Fitting an antibody to an acidic face of a BrnT toxin

This site on a BrnT family toxin from Acidobacteriota posed a problem of mixed chemistry. Aspartates and glutamates lay among hydrophobic side chains, and a binder had to cover the nonpolar surface without stripping carboxylates of water and leaving them unpartnered.

Target: MKFTWDENKARKVKDEHKVEFDKIFDIFEDDFSLDIIDEKHSTPNETRFIIVGLTAEYGLIHLVYTMPSDEEIHFITARKAGKFYVEQYEENIRRT

Starting antibody Fv: VH: EVQLVESGGGLVQPGGSLRLSCAASGFSFSWRPMHWVRQAPGKGLEWVAGIKPRRGTTYYADSVKGRFTISADTSKNTAYLQMNSLRAEDTAVYYCARESFGPRRPFDYWGQGTLVTVSS VL: DIQMTQSPSSLSASVGDRVTITCRASQFVRSYLLAWYQQKPGKAPKLLIYGASNLQSGVPSRFSGSGSGTDFTLTISSLQPEDFATYYCQQSNSYPFTFGQGTKVEIK

Co-folded model of the target and the binder:
Amino acid sequence: MKFTWDENKARKVKDEHKVEFDKIFDIFEDDFSLDIIDEKHSTPNETRFIIVGLTAEYGLIHLVYTMPSDEEIHFITARKAGKFYVEQYEENIRRT
Amino acid sequence: EVQLVESGGGLVQPGGSLRLSCAASGFSFSWRPMHWVRQAPGKGLEWVAGIKPRRGTTYYADSVKGRFTISADTSKNTAYLQMNSLRAEDTAVYYCARESFGPRRPFDYWGQGTLVTVSS
Amino acid sequence: DIQMTQSPSSLSASVGDRVTITCRASQFVRSYLLAWYQQKPGKAPKLLIYGASNLQSGVPSRFSGSGSGTDFTLTISSLQPEDFATYYCQQSNSYPFTFGQGTKVEIK
């Protein structure tokens, strides 16, 4: 699995959200993650996905990504999860 | 090229055991949930078990709980199905299938299957 | 558990016919967790449709999927000789994952 991102965007996300893309790969190991299609920001040629999951470095992260290919995950933006997603995540744990 | 190759099927008596293997190649094995799906002769598809290889979380159909164990060895890119206390109704072709990465979770690649026959 | 019920269980059709197969779930299924598979005798199933309506790569455009909630539909707009097979819907909304009982499409 290959992880990619725009380096200018990664710098902005680090500066503005205090999240480094290369420290959140473990988000995909969270069995209780919320996995959502971002229909609002998706286009016919590019589906955007949202994952809300735990990371060792930052706790609960909201990550937006695309998959340009079967073996590539392209990060768009990330931030620490807000209250709404924290509540949704905690509810998901109770259901499973 | 994605390939899944099942092996380990055969003829076994009721109460016996078999271990099926699913050798995977052509993709990041640890990043894909793996599943076993069976099909009895002339019947439809029945999901049997699934595993997430990175954490080892497992899931089972009620018909096989306590008798079957799914496992994975990420160093060998192989999933396994240990089948114990076999019954005549377990007779089927057993397929392994890869779950696609992401929120949609279809089974996008399948092996060709291995036949398990449980006969007295 | 979510039961998936297909209708019809079998049908006979001619080349060129429009074929519609339905799949009903016993509980709500999120549309993007609904898939359709094609299986020919002696072969493994093949993914046709994922996310209720998305065509898998390499699948002809005569196949389409639709639906939401508990009711989903697979349509073949103009049946071809290679489309005579058994079709299955499948939900991955919750464990255990379940398939419909299948719909066999035969030559009339």

Numbering is sequential along each chain; antibody residues are labelled heavy or light, and unlabelled residues are the target's. All structures and outcomes came from computation, not experiment. Each design was made from, and compared with, the best so far, called the baseline.

1. Heavy R104W + light Y32W was predicted to perform on par with the baseline. The CDR-H3 tryptophan extended the arginine's I37 contact to T47 and F49, while the CDR-L1 tryptophan stayed against I37. Heavy F101 lost Y65, and neither substitution was kept.

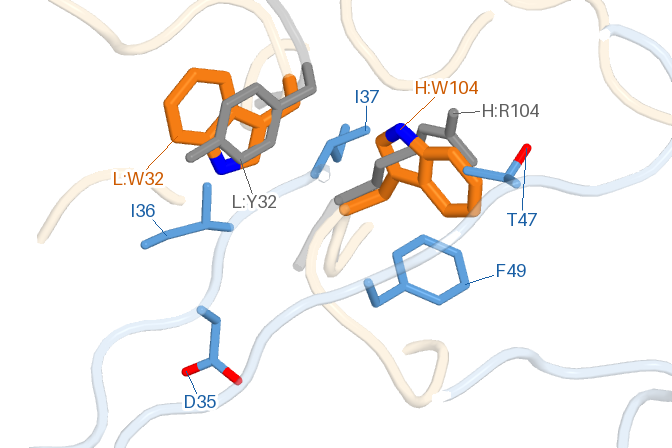
Heavy R104W + light Y32W near target I37, T47 and F49, with old side chains gray, new ones orange and target residues blue. These views use one predicted model apiece and draw its polar contacts as dashes; some don't hold up in repeat predictions, and the text doesn't count them.

2. Heavy R54K + heavy R104Y + light R30K appeared to boost predicted binding, and all were carried forward. Heavy Y104 added F49 to its I37 contact, plausibly suiting that hydrophobic strand surface. In CDR-H2, heavy K54 still touched E29 but lacked the salt bridge; light position 30 remained uninvolved. Since tryptophan had also reached F49, that contact alone could not explain the gain.

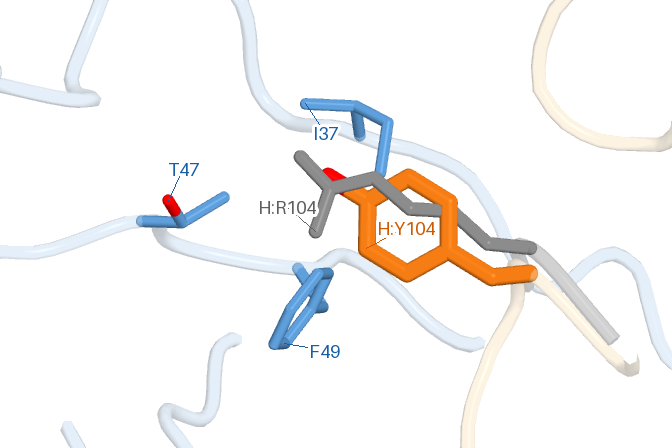
Heavy R104Y beside target I37, T47 and F49.

3. Given heavy K52R + heavy K54H + heavy P103F + heavy Y104K, expected binding was greatly diminished. Heavy R52 retained the D31 salt bridge and heavy H54 the E29 contact. However, heavy F103 held only I37 of the proline's D35, I36, I37 and F49, while heavy K104 left I37 and F49 for polar partners. Uncovering those hydrophobes probably hurt.

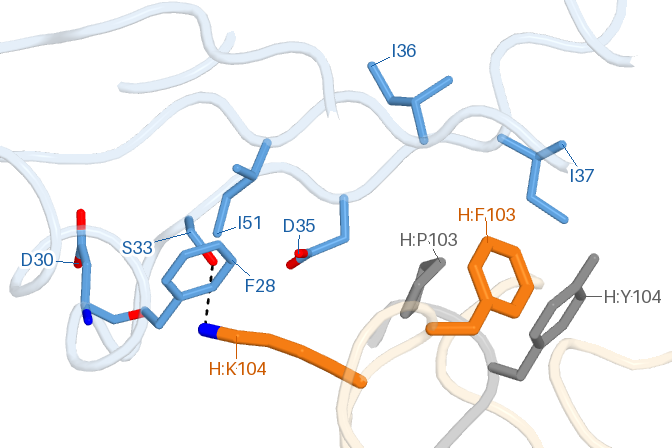
Heavy P103F + heavy Y104K near target D30, S33, D35 and I37.

4. For heavy R32V + heavy K54Y + heavy R55K + heavy F101H, the computed verdict was a large loss, with no reliable placement. Valine could not reproduce heavy R32's salt bridges to D70 and E71, and histidine brought polarity where heavy F101 had nestled among M1, F28, M67 and I73. Both CDR-H2 residues had touched E29, so blame remained unassigned.

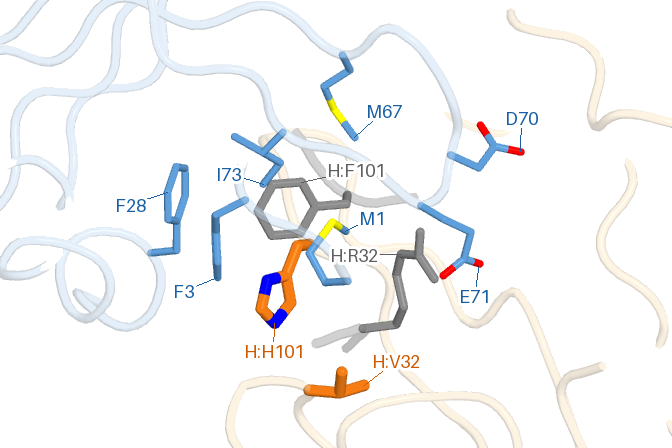
Heavy F101H + heavy R32V near target F28, M67, D70 and E71.

5. The binder carrying heavy R98N + heavy F101Y + heavy Y104V fell far below the baseline in predicted binding, and its pose was uncertain. It gave up the charge paired with D70, added a hydroxyl at a nonpolar contact, and shortened the side chain covering I37 and F49. Any of these could have mattered.

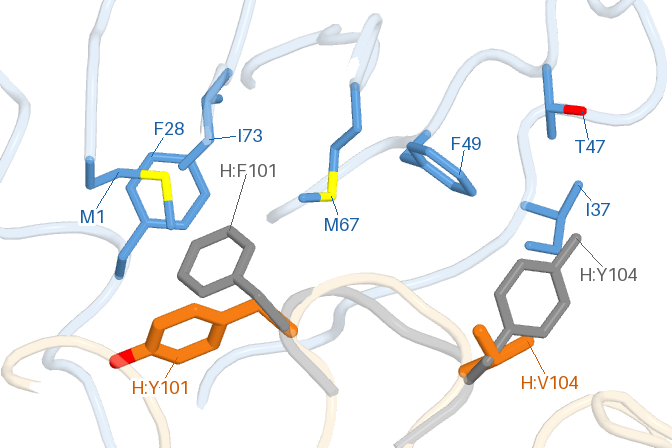
Heavy F101Y + heavy Y104V, laid onto the earlier pose, near target F28, I37, F49 and M67.

6. With heavy F27Y + heavy R55W + heavy P103W, predicted recognition deteriorated sharply. Heavy position 27 still grazed E71, heavy W55 spread from E29 onto F25 and D26, and heavy W103 kept the proline's partners. Some hydrogen bonds were exchanged, but the contacts scarcely explained the loss. Proline may have been shaping CDR-H3.

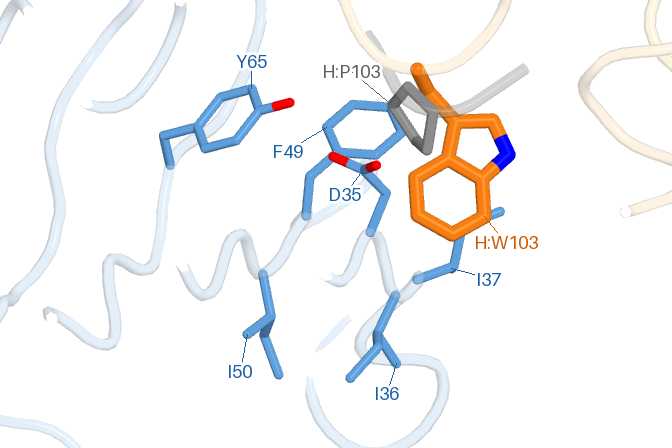
Heavy P103W beside target D35, I36, I37 and F49.

7. Heavy S28P + heavy R32Y + heavy F101L was predicted to perform far worse, with no dependable arrangement. In CDR-H1, heavy S28 had hydrogen-bonded to the M1 backbone and E71; proline offered neither a hydroxyl nor a backbone NH. The design also removed heavy R32's charge and heavy F101's ring.

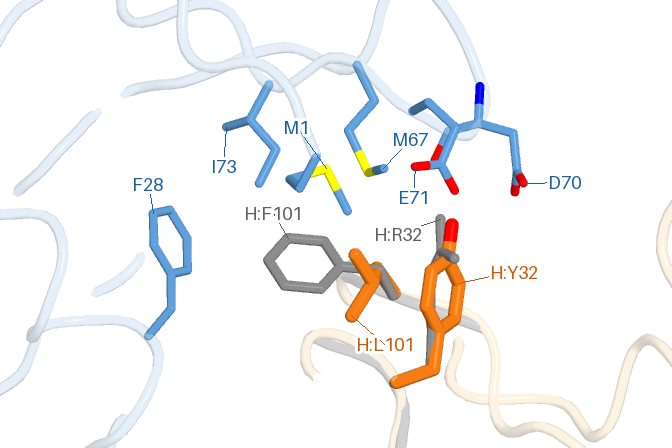
Heavy F101L + heavy R32Y, laid onto the earlier pose, near target F28, M67, D70 and E71.

8. Heavy R32Y + heavy K54E + heavy Y104R appeared to compromise predicted binding severely, leaving the placement unresolved. Heavy position 104 merely reverted to its starting residue. Likelier culprits were removing the partner of D70 and E71 and introducing a carboxylate where lysine had met E29.

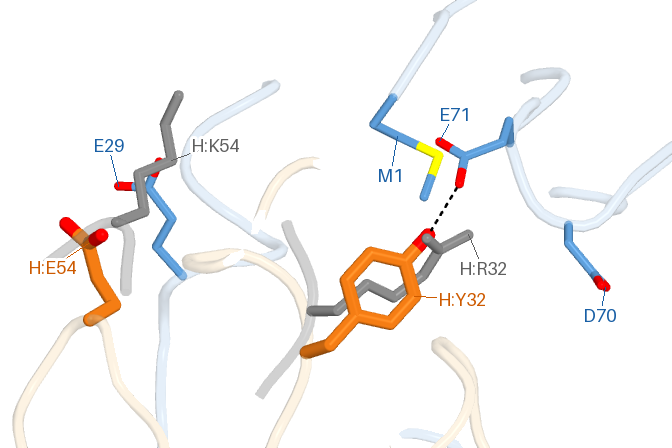
Heavy R32Y + heavy K54E near target E29, D70 and E71.

9. Given heavy F27Y + heavy R98L + heavy F101W, expected binding dropped steeply, and no trustworthy pose emerged. Leucine could not pair with D70, and tryptophan may have crowded the space between F28, M67 and I73. Heavy F27 had been only marginally in contact.

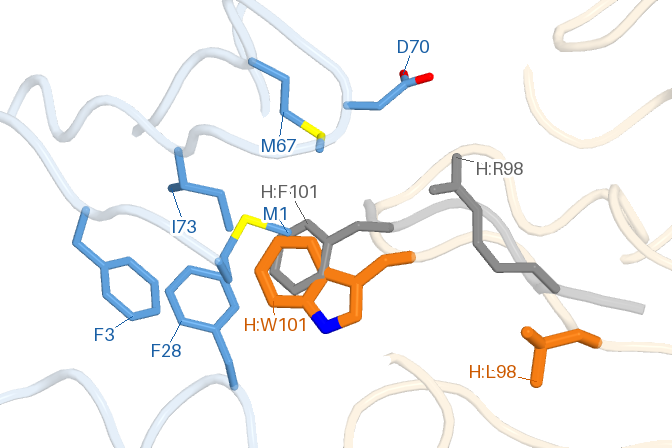
Heavy F101W + heavy R98L near target F28, M67, D70 and I73.

10. For heavy F27S + heavy R98S, the prediction was a large loss. Heavy S27 gained a hydrogen bond to E71, but the D70 salt bridge from heavy position 98 vanished. The antibody shifted, rearranging heavy S28's contacts. The missing charge was a plausible cause, though heavy F27 may also have supported CDR-H1 internally.

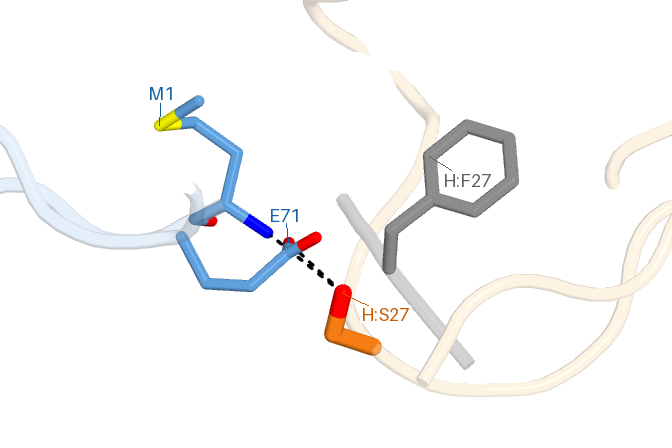
Heavy F27S near target M1 and E71, with the old binder laid onto the new pose.

11. Carrying heavy R98L + heavy G102H + heavy P103W, the binder was predicted to underperform badly and could not be placed with confidence. Besides losing a partner for D70, it replaced the compact glycine–proline pair lying by D35, Y65 and M67 with bulky rings, possibly distorting CDR-H3.

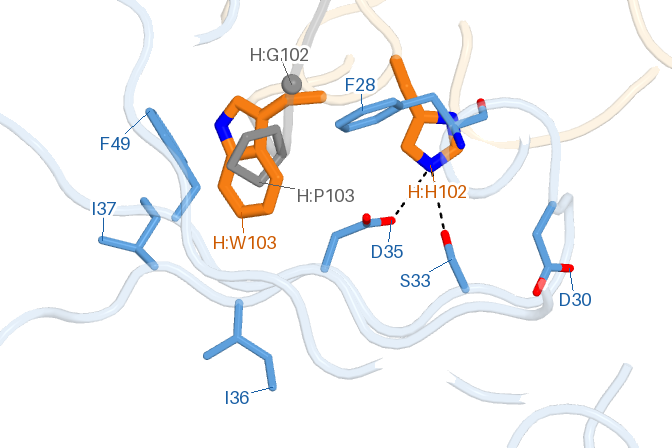
Heavy P103W + heavy G102H near target D35, I37 and F49.

12. With heavy S28F + heavy Y59N + heavy Y104A, modelled recognition deteriorated greatly, and the geometry was unreliable. Phenylalanine lacked the serine hydroxyl used near M1 and E71, while alanine offered little to cover I37 and F49. Heavy Y59 had held no persistent contact.

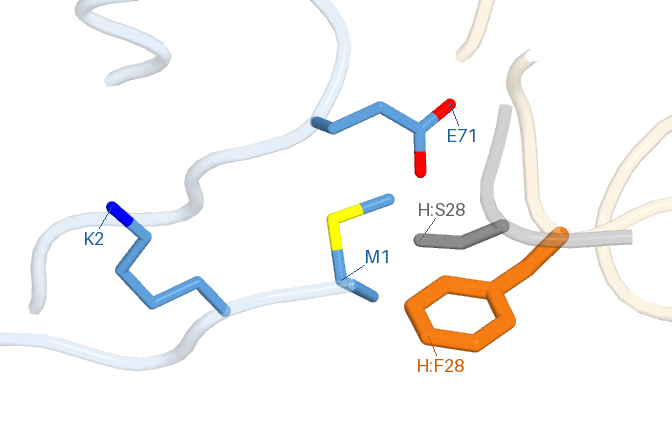
Heavy S28F near target M1, K2 and E71.

13. Heavy S28A + heavy R32S + heavy T57A + heavy G102T was predicted to perform far below the baseline. Both CDR-H1 positions disengaged, and the salt bridges from heavy K52 to D31 and heavy R98 to D70 disappeared too. Heavy A57 still bonded to D31, through its backbone, and heavy T102 met M67, apparently poor compensation for the lost polar network.

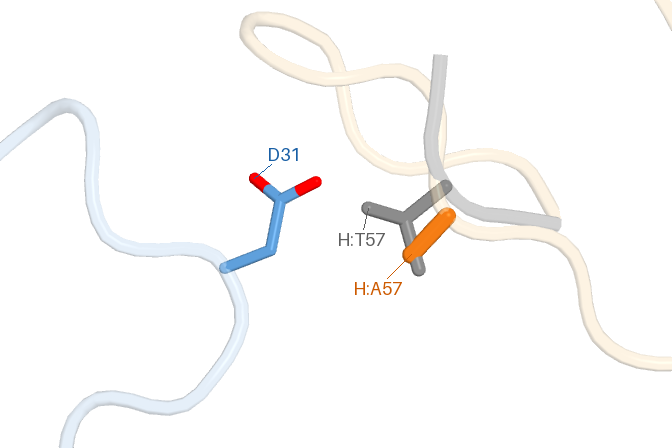
Heavy T57A beside target D31, with the old binder laid onto the new pose.

14. Heavy P33R + heavy R55Y appeared to strengthen predicted binding, and both entered the baseline. Where the CDR-H1 proline had made no steady contact, arginine reached the F28 backbone and formed a salt bridge with D31. Heavy Y55 kept the E29 contact, and heavy Y59 replaced heavy T57 as a hydrogen-bond partner of D31. The arginine offered an attractive explanation, but was not tested alone.

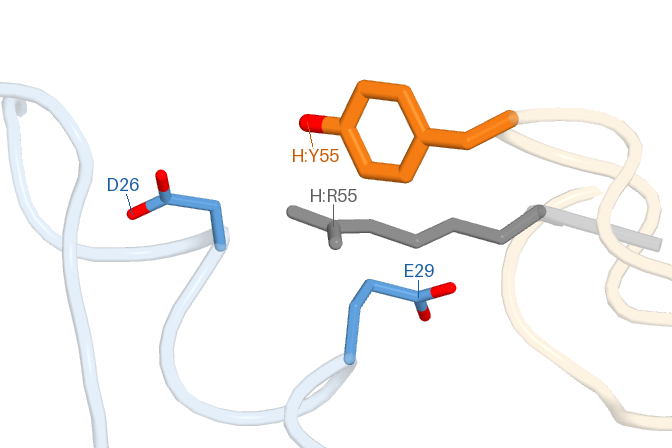
Heavy R55Y beside target D26 and E29.

15. Given heavy F101Q + heavy G102M, expected binding was much diminished, without a credible pose. Glutamine put a polar amide in place of the ring among M1, F28, M67 and I73. Methionine added bulk where glycine had skimmed Y65 and M67, perhaps more than the loop could accommodate.

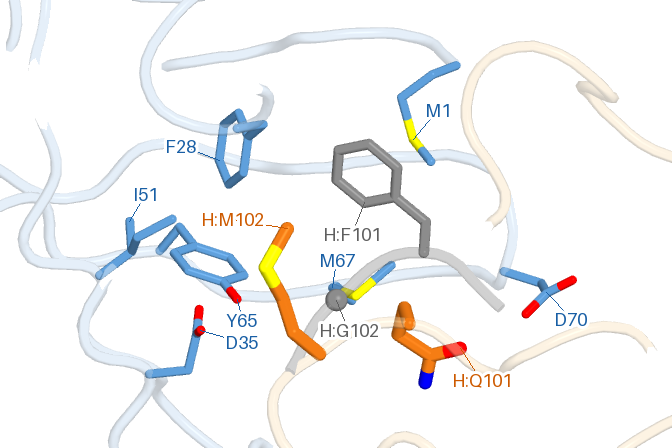
Heavy F101Q + heavy G102M near target F28, Y65 and M67.

16. For heavy P53T + heavy S100A + light L33T + light N54R, the computed verdict was a gain, and all were retained. Only light R54, in CDR-L2, acquired a direct contact, a salt bridge to E39; the others could have acted indirectly. Heavy W31 spread onto D26 and E29, although heavy R33 lost its D31 salt bridge and heavy S28 its side-chain bond to E71.

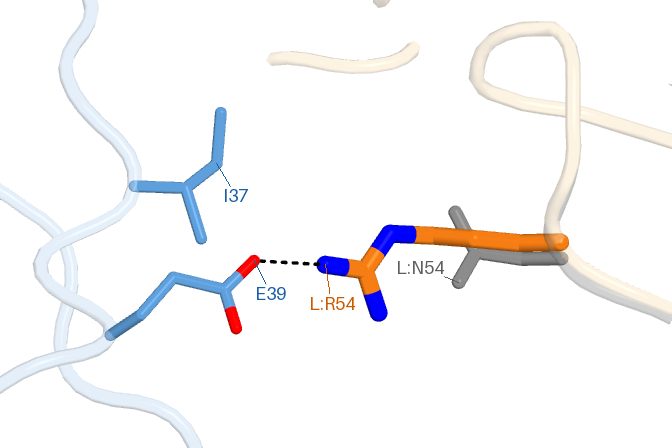
Light N54R near target I37 and E39.

17. The binder carrying heavy Y55N + heavy G102T + heavy Y104F + heavy R105K fell well short of the baseline in predicted binding. Heavy F104 still covered I37 and F49, and heavy T102 reached F49. But heavy K105 dropped the arginine's D35 salt bridge, heavy N55 exchanged E29 for D31, and heavy W31 left F25, D26 and E29. Those losses probably outweighed the additions.

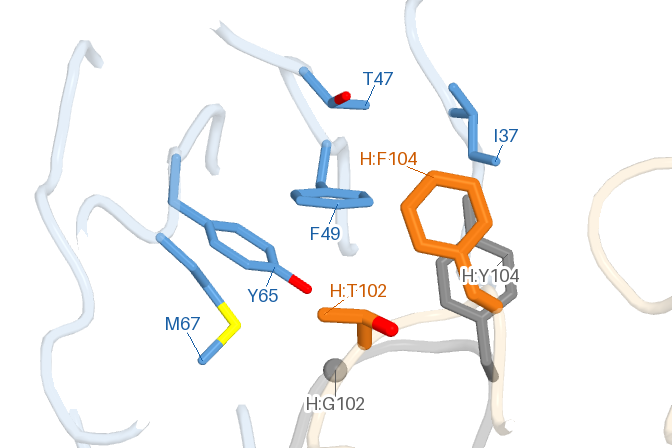
Heavy Y104F + heavy G102T near target I37, T47, F49 and Y65.

18. With heavy F101I + heavy Y104I + light Y95S, predicted recognition deteriorated markedly. Heavy I101 kept M1, M67 and I73 but missed F28, while heavy I104 lost F49 and only brushed I37. Light S95, in CDR-L3, gave up a marginal D31 contact, and light Y32 left D35. Isoleucine seemingly lacked the rings' reach.

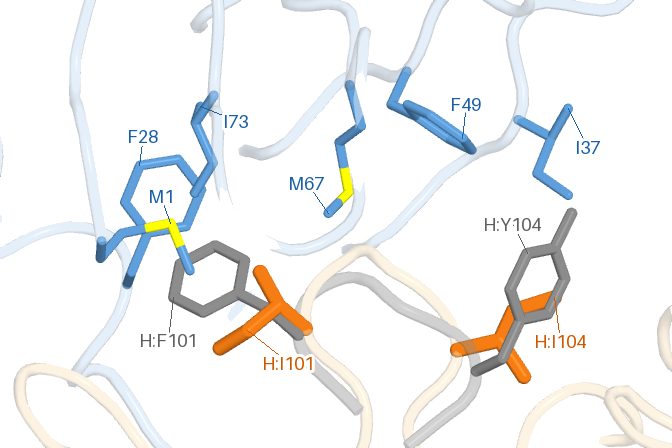
Heavy F101I + heavy Y104I near target F28, I37, F49 and M67.

The best design was number 16, combining heavy P33R + P53T + R54K + R55Y + S100A + R104Y with light R30K + L33T + N54R. It was predicted to bind far better than the start, with a confidently modelled interface.

Final antibody Fv: VH: EVQLVESGGGLVQPGGSLRLSCAASGFSFSWRRMHWVRQAPGKGLEWVAGIKTKYGTTYYADSVKGRFTISADTSKNTAYLQMNSLRAEDTAVYYCAREAFGPYRPFDYWGQGTLVTVSS VL: DIQMTQSPSSLSASVGDRVTITCRASQFVKSYTLAWYQQKPGKAPKLLIYGASRLQSGVPSRFSGSGSGTDFTLTISSLQPEDFATYYCQQSNSYPFTFGQGTKVEIK

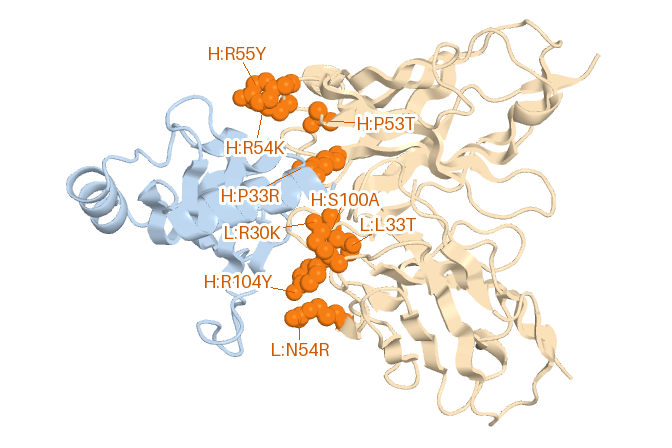
The final complex, with target pale blue, binder pale orange and side chains differing from the start as orange spheres.

For this target, the predictions favored aromatic contacts surrounded by basic partners, though no substitution was tested alone. Phenylalanine at heavy 101 suited M1, F28, M67 and I73; heavy W31 covered M1, F3 and F25; and heavy P103, heavy Y104 and light Y32 gathered around I37. Around these, heavy R32 and heavy R98 served E71 and D70, heavy K52 served D31, heavy R105 served D35, and light R54 served E39. Heavy S28 and heavy R33 bonded to target backbone, while heavy Y55 and heavy Y59 met E29 and D31.

The predictions argued against neutralizing heavy 32 or 98, replacing heavy S28 or heavy F101, enlarging heavy G102 or heavy P103, or putting a small or aliphatic residue at heavy 104. Extra contacts alone did not reliably improve predicted binding.